A tryptophan on a helix is the bulkiest landmark of this site, which continues along that helix and into neighbouring loops. The target is a carph-isopro domain-containing protein from Phenylobacterium, possibly just one domain of it, and the binder is a nanobody. Every structure and every effect on binding described here is computed, with nothing measured.

Target sequence: MTTVRQIISRCGGNRVVAEWLGLDRSAVQRWGIGNRVPAKHWAALIQEAGKRGVVVTVDELLPPGVPLKPAKPSSPSKQEAA

Starting nanobody: EVQLVESGGGLVRAGGSLRLSCAASLRGFSFSRSVFGWFRQDPGKEREFVAAIEGRLDITSYPDSVKGRFTISKDNARNAVYLQMNNLKPEDTAVYYCAVGRVFSWKAERYDYWGQGTQVTVSS

Backbone model:
């Protein structure tokens, strides 16, 4: 089971992640302390890490015991008729 | 067994548009949980990352060379992935490959299965 501190370390530390996301370093530090990345930051974190060959998965970002919901109607499959 | 079949390539004049399709047959493999990518390759060169989509959050990513011109999308109901290519340039000429893997990455080695490729040729 991967902790948020381990994810941040894999990415290069609090300062690096904060720079990627345009956040204060202390905000990222609080993620490690609380072992939670706010969901609004998941997409950007995964994208910025992936650009640099760093793997961050959705499953690693999920809070313990909270299942990932299926893709929502905003996905192309439901909106394709437009 | 996993099969990916690209289509939609062809010859187009600079400034034109093409839409590539990738039909996925993913026996025992979840289409909605998979990460899909498009790569392109000139003869004698390594494959270049073009686009990726992470299926559960619909996270998309593009290198600067195509950002704003290319759009990756997917259709979970049809098990298909698309690459809309607008404002094409001669330097976009390449064989385009669809790929699938389990993790979001720009690195080709992170993708487990590959299609046969489809040729895109952009005339100046």

Residues are numbered sequentially along each chain, without an antibody numbering scheme. At the outset, the nanobody's CDR2 loop meets the target around Trp42, Ala43, Ile46, Gln47, Val58 and Asp59, while CDR3 covers the stretch from target Ile46 to Val55. Each round mutates the nanobody and is compared with the baseline, the best design so far.

Q: What happens with tryptophan in place of Gly55 in CDR2 and methionine in place of Arg110 in CDR3?

A: Predicted binding is weaker. Gly55 only grazed target Ala71, and Arg110 rested on target Val55. The variant has no reliable pose, and the effects of added bulk and lost charge cannot be separated.

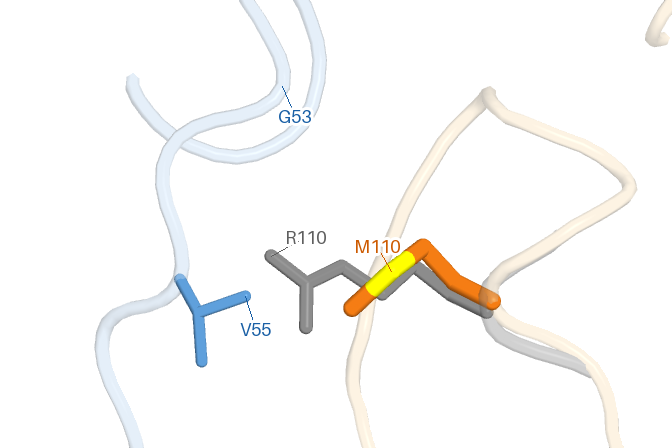
Methionine in place of Arg110, overlaid on the earlier pose near target Gly53 and Val55, with the old side chain gray, the new one orange and target residues blue. Only one of the repeated predictions is pictured each time, with dashes for its possible hydrogen bonds; the text follows the consensus of the predictions, so the two can differ.

Q: How does aspartate in place of Trp106, in CDR3, fare?

A: The modelled interaction gets weaker. Trp106 lay against target Gly50 and Lys51 and made a backbone hydrogen bond with Gly50. With aspartate, the model cannot place the binder confidently. Glycine leaves the helix backbone exposed, and a broad ring probably covers it better than a small charged group.

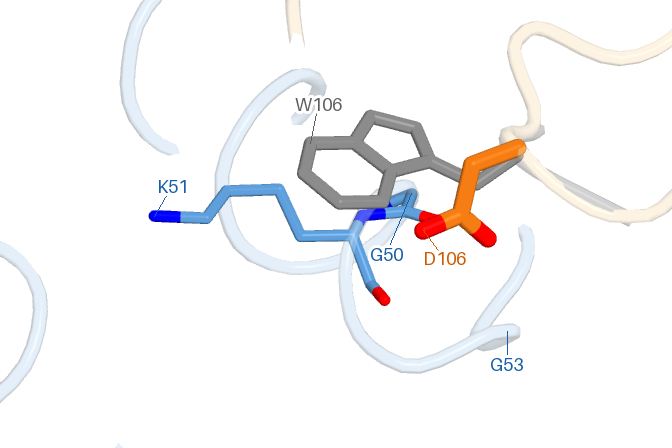
Aspartate in place of Trp106, overlaid on the earlier pose near target Gly50, Lys51 and Gly53.

Q: And glutamine in place of Trp106?

A: This too is predicted to diminish binding, again without a dependable pose. Glutamine is neutral, so the loss of the ring over target Gly50 and Lys51 seems a better explanation than charge alone.

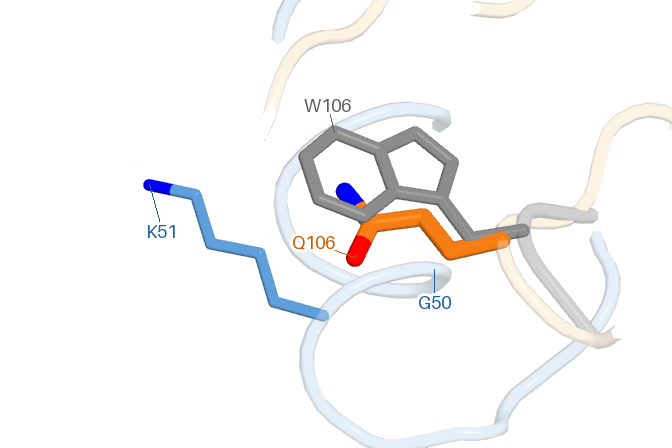
Glutamine in place of Trp106, beside target Gly50 and Lys51.

Q: What does valine in place of Gly55, in CDR2, do?

A: It is predicted to boost binding, and it joins the baseline. Valine makes no lasting contact with the target, but the pose moves: binder Thr60 gains a backbone hydrogen bond to target Gln47, while binder Ser61 stops leaning on that residue. Valine restricts a backbone more than glycine does, so it may act by shaping the loop.

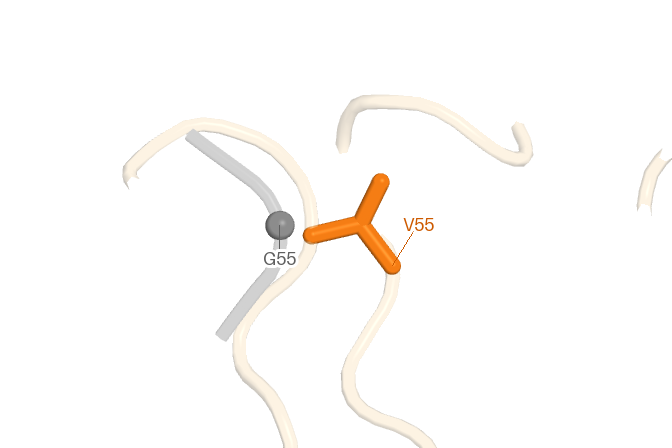
Valine in place of Gly55, with no target residue near enough to draw.

Q: What follows from asparagine in place of Leu57, in CDR2?

A: Predicted binding is much weaker. Leu57 sat against target Val58, and the variant has no trustworthy pose. Asparagine is similar in size, but its polar amide is probably a poor partner for that hydrocarbon surface.

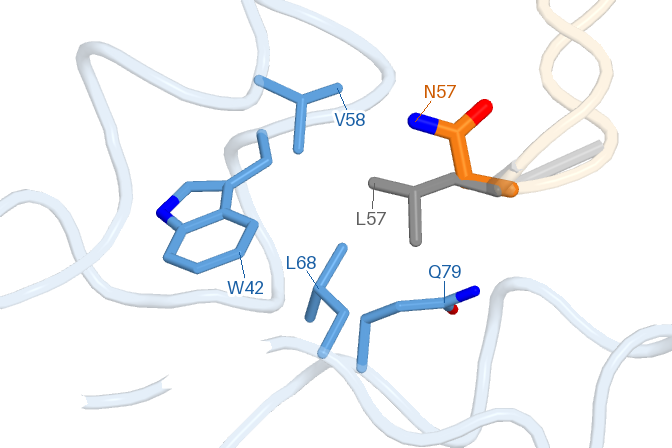
Asparagine in place of Leu57, overlaid on the earlier pose near target Trp42, Val58 and Leu68.

Q: How does the model treat tryptophan in place of Tyr111, in CDR3?

A: The nanobody is far less likely to bind, by the model, and its placement becomes uncertain. Tyr111 had no consistent target contact, so the interface offers no explanation. The larger ring might disturb the loop's own fold.

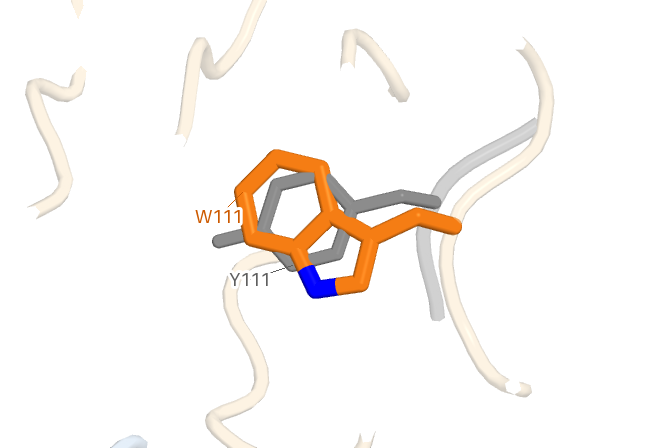
Tryptophan in place of Tyr111, overlaid on the earlier pose, with no target residue near enough to draw.

Q: What about tyrosine in place of Arg110, in CDR3?

A: The modelled interaction gets much weaker. Arg110 only brushed target Gly53 and Val55, yet no reliable pose survives the change. A rigid ring may fit poorly where a flexible chain could adapt.

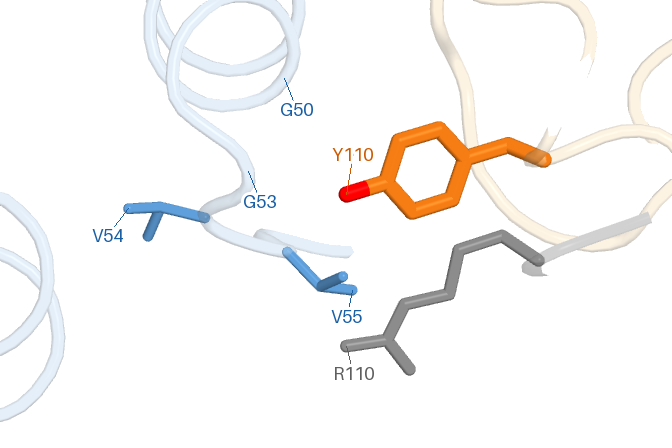
Tyrosine in place of Arg110, near target Gly53, Val54 and Val55.

Q: What comes of isoleucine in place of Leu57 in CDR2, with glycine in place of Val103 in CDR3?

A: Predicted binding is much stronger, and both mutations are carried forward. Ile57 keeps the contact with target Val58, while Gly103 hardly reaches target Val55, which Val103 pressed against. The pose shifts, and binder Arg110 gains a hydrogen bond to the backbone of target Gly53. Removing a side chain may let CDR3 settle differently, but this round cannot assign the credit.

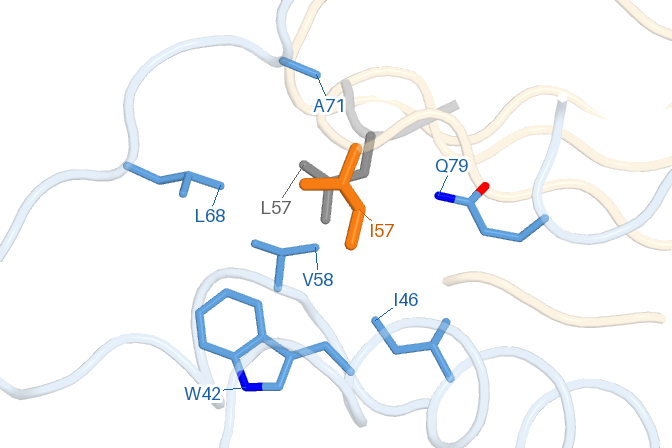
Isoleucine in place of Leu57, near target Trp42, Ile46, Val58 and Leu68.

Q: What is the effect of tyrosine in place of Ile57 and phenylalanine in place of Gly103, in the same two loops?

A: The pair is predicted to diminish binding sharply, and no convincing pose emerges. Rings now replace smaller residues that faced target Val58 and Val55. Crowding is plausible at either position.

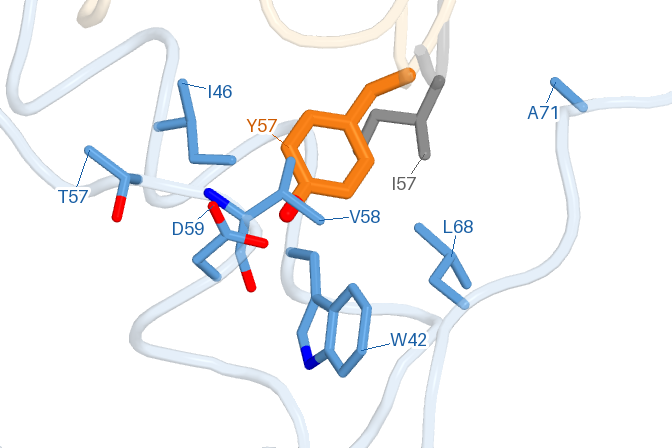
Tyrosine in place of Ile57, overlaid on the earlier pose near target Trp42, Val58 and Leu68.

Q: How does tyrosine in place of Phe104, in CDR3, compare?

A: Predicted binding is far weaker. Both rings lie on target Ile46 and Gln47, although the pose moves. The contacts alone do not explain the loss, but the added hydroxyl may be too bulky or too polar beside Ile46.

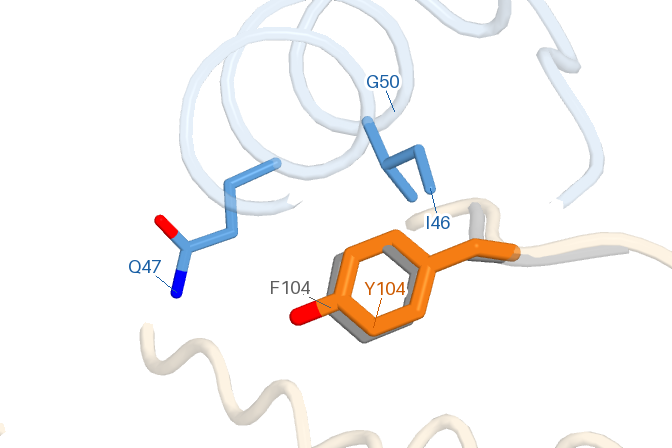
Tyrosine in place of Phe104, beside target Ile46, Gln47 and Gly50.

Q: What happens with glutamate in place of Arg56, in CDR2?

A: By the model, the nanobody is much less likely to bind. Arg56 formed a salt bridge with target Asp59 and lay along target Val58 and Leu68. The variant cannot be placed with confidence, probably because two negative charges would now face each other.

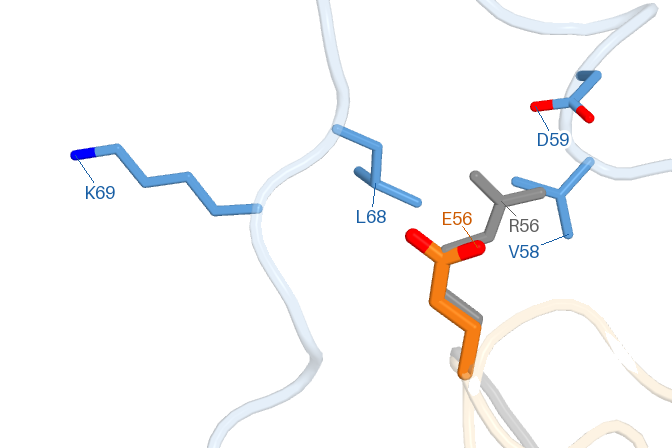
Glutamate in place of Arg56, overlaid on the earlier pose near target Val58, Asp59 and Leu68.

Q: What does valine in place of Ile57, in CDR2, do?

A: The modelled interaction becomes far weaker. Valine still touches target Val58, but the binder sits differently. With one carbon fewer, it may underfill the space, which suggests that size matters here as well as nonpolar character.

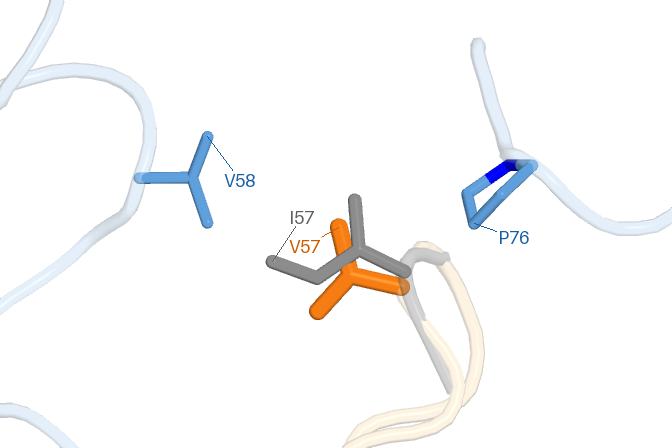
Valine in place of Ile57, with the old binder overlaid on the new pose near target Val58 and Pro76.

Q: What results from lysine in place of Ile59 in CDR2 and glutamate in place of Ser105 in CDR3?

A: Predicted binding is much weaker. Ile59 nestled against target Ala43, Ile46 and Gln47, whereas Ser105 only skimmed target Gly50, Gly53 and Val55. The variant has no settled pose. Both mutations bring charge to uncharged surfaces, and either could be responsible.

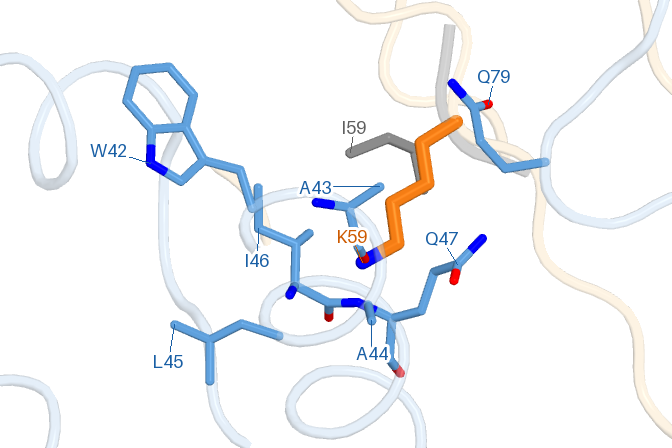
Lysine in place of Ile59, overlaid on the earlier pose near target Ala43, Ile46 and Gln47.

Q: How does leucine in place of Phe104, in CDR3, fare?

A: The modelled interaction gets stronger, and Leu104 enters the baseline. It keeps the contact with target Ile46 and gives up the one with Gln47, while binder Glu54 comes to rest on target Val58. Taken with the tyrosine result, this suggests that a compact nonpolar side chain fits the helix better than a ring.

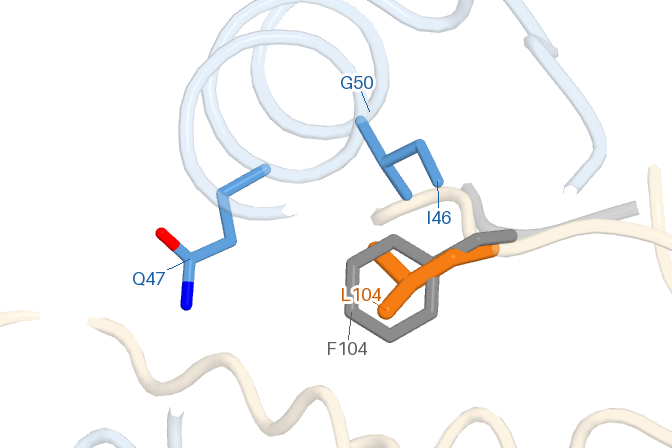
Leucine in place of Phe104, beside target Ile46, Gln47 and Gly50.

Q: What about phenylalanine in place of Leu104 together with lysine in place of Arg110, both in CDR3?

A: The combination is predicted to diminish binding. Phe104 regains target Gln47, and Lys110 stays on target Val55 but lacks arginine's hydrogen bond to Gly53. As the pose shifts, binder Thr60 and Tyr62 lose their hold on Glu80 in the target's tail. Phenylalanine has already compared poorly with leucine, so lysine's share is unclear.

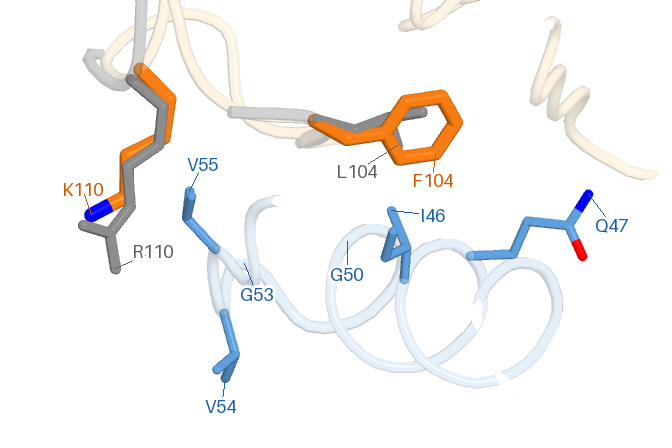
Phenylalanine in place of Leu104 and lysine in place of Arg110, near target Ile46, Gln47, Gly53 and Val55.

Q: What follows from threonine in place of Trp106, in CDR3?

A: Predicted binding is far weaker. Threonine keeps the backbone hydrogen bond with target Gly50, adds another to that backbone and still touches target Lys51. However, it no longer covers Gly50, the pose moves, and binder Thr60 and Tyr62 release target Glu80. An extra hydrogen bond apparently cannot replace the ring's broad surface.

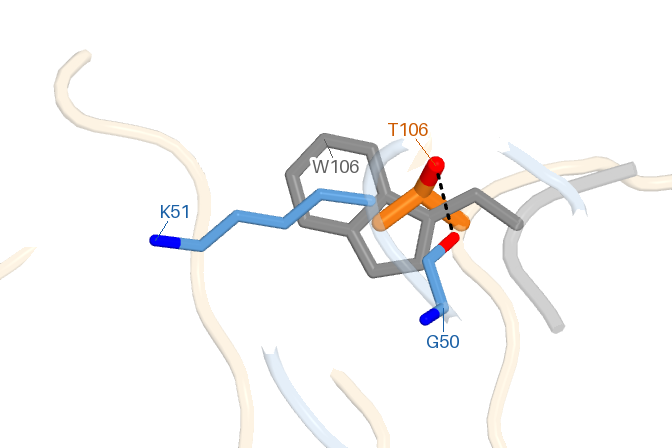
Threonine in place of Trp106, beside target Gly50 and Lys51.

Q: What is the effect of leucine in place of Ile57 in CDR2 and leucine in place of Arg110 in CDR3?

A: Predicted binding is about the same, so the baseline stands. In a shifted pose, Leu57 reaches target Trp42 and Leu68 as well as Val58. Leu110 leans on target Gly53, without arginine's hydrogen bond or its contact with target Val55. The links to target Glu80 also disappear. The added nonpolar contact may offset these losses, so neither arginine's bond nor the Glu80 links look indispensable.

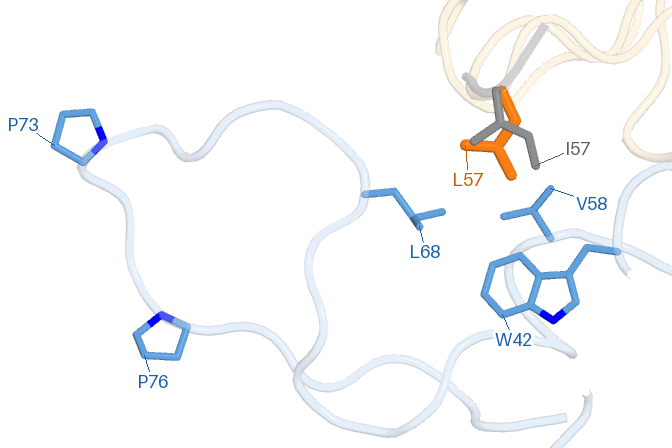
Leucine in place of Ile57, near target Trp42, Val58 and Leu68.

Q: How does valine in place of Ile59, in CDR2, compare?

A: The modelled interaction is essentially unchanged, and the baseline keeps isoleucine. Valine holds on to target Ala43 and Gln47 but no longer reaches Ile46. This position seems to tolerate shortening better than position 57.

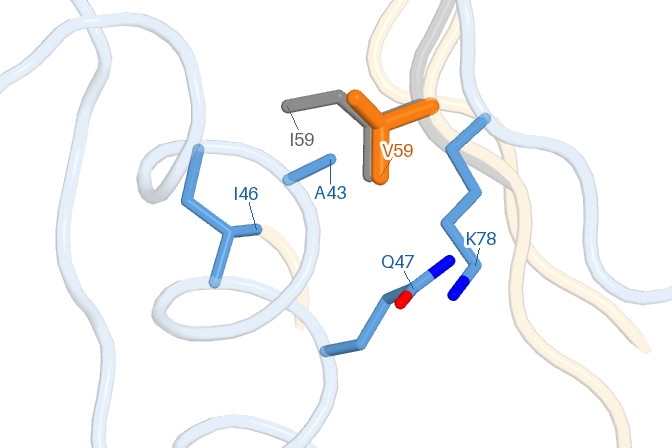
Valine in place of Ile59, near target Ala43, Ile46 and Gln47.

The best design overall carries Val55, Ile57, Gly103 and Leu104. Its predicted binding is far stronger than that of the starting nanobody, and its interface is modelled with confidence.

Final nanobody: EVQLVESGGGLVRAGGSLRLSCAASLRGFSFSRSVFGWFRQDPGKEREFVAAIEVRIDITSYPDSVKGRFTISKDNARNAVYLQMNNLKPEDTAVYYCAVGRGLSWKAERYDYWGQGTQVTVSS

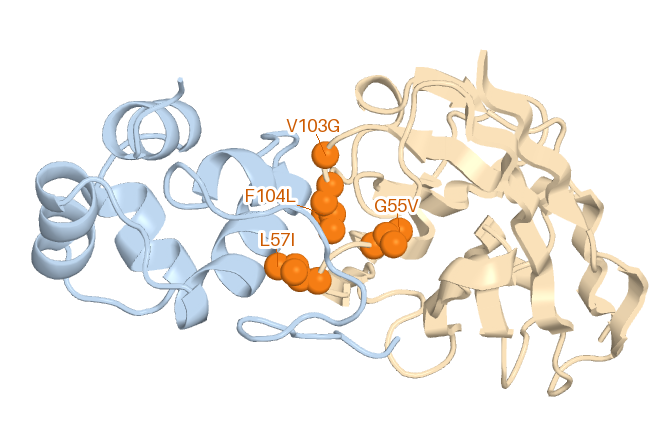
The whole final complex, with the target pale blue, the binder pale orange and side chains that differ from the start as orange spheres.

The predictions favor a binder that meets this target with closely sized nonpolar side chains. That means isoleucine or leucine at binder position 57 against target Val58, isoleucine or valine at 59 against target Ala43 and Gln47, and leucine at 104 against target Ile46. The large ring favored here is binder Trp106, spread over target Gly50 and Lys51. Valine at binder position 55 seems to help indirectly, and glycine at 103 is supported only in combination with Ile57.

Around this core, the predictions favor positive charge facing target Asp59, supplied by binder Arg56 and by Arg33 of CDR1. Binder Arg110 bonds to the backbone of target Gly53, though leucine was tolerated there alongside Leu57. Framework residues Tyr62, Lys67 and Gly68 also engage the target's tail from Glu80 to Ala82, but the value of those contacts is less certain.

By the model, the things to avoid in the binder are a negative charge at 56, a polar or undersized residue at 57, small polar replacements for Trp106, tyrosine at 104 or 110, and tryptophan at 111.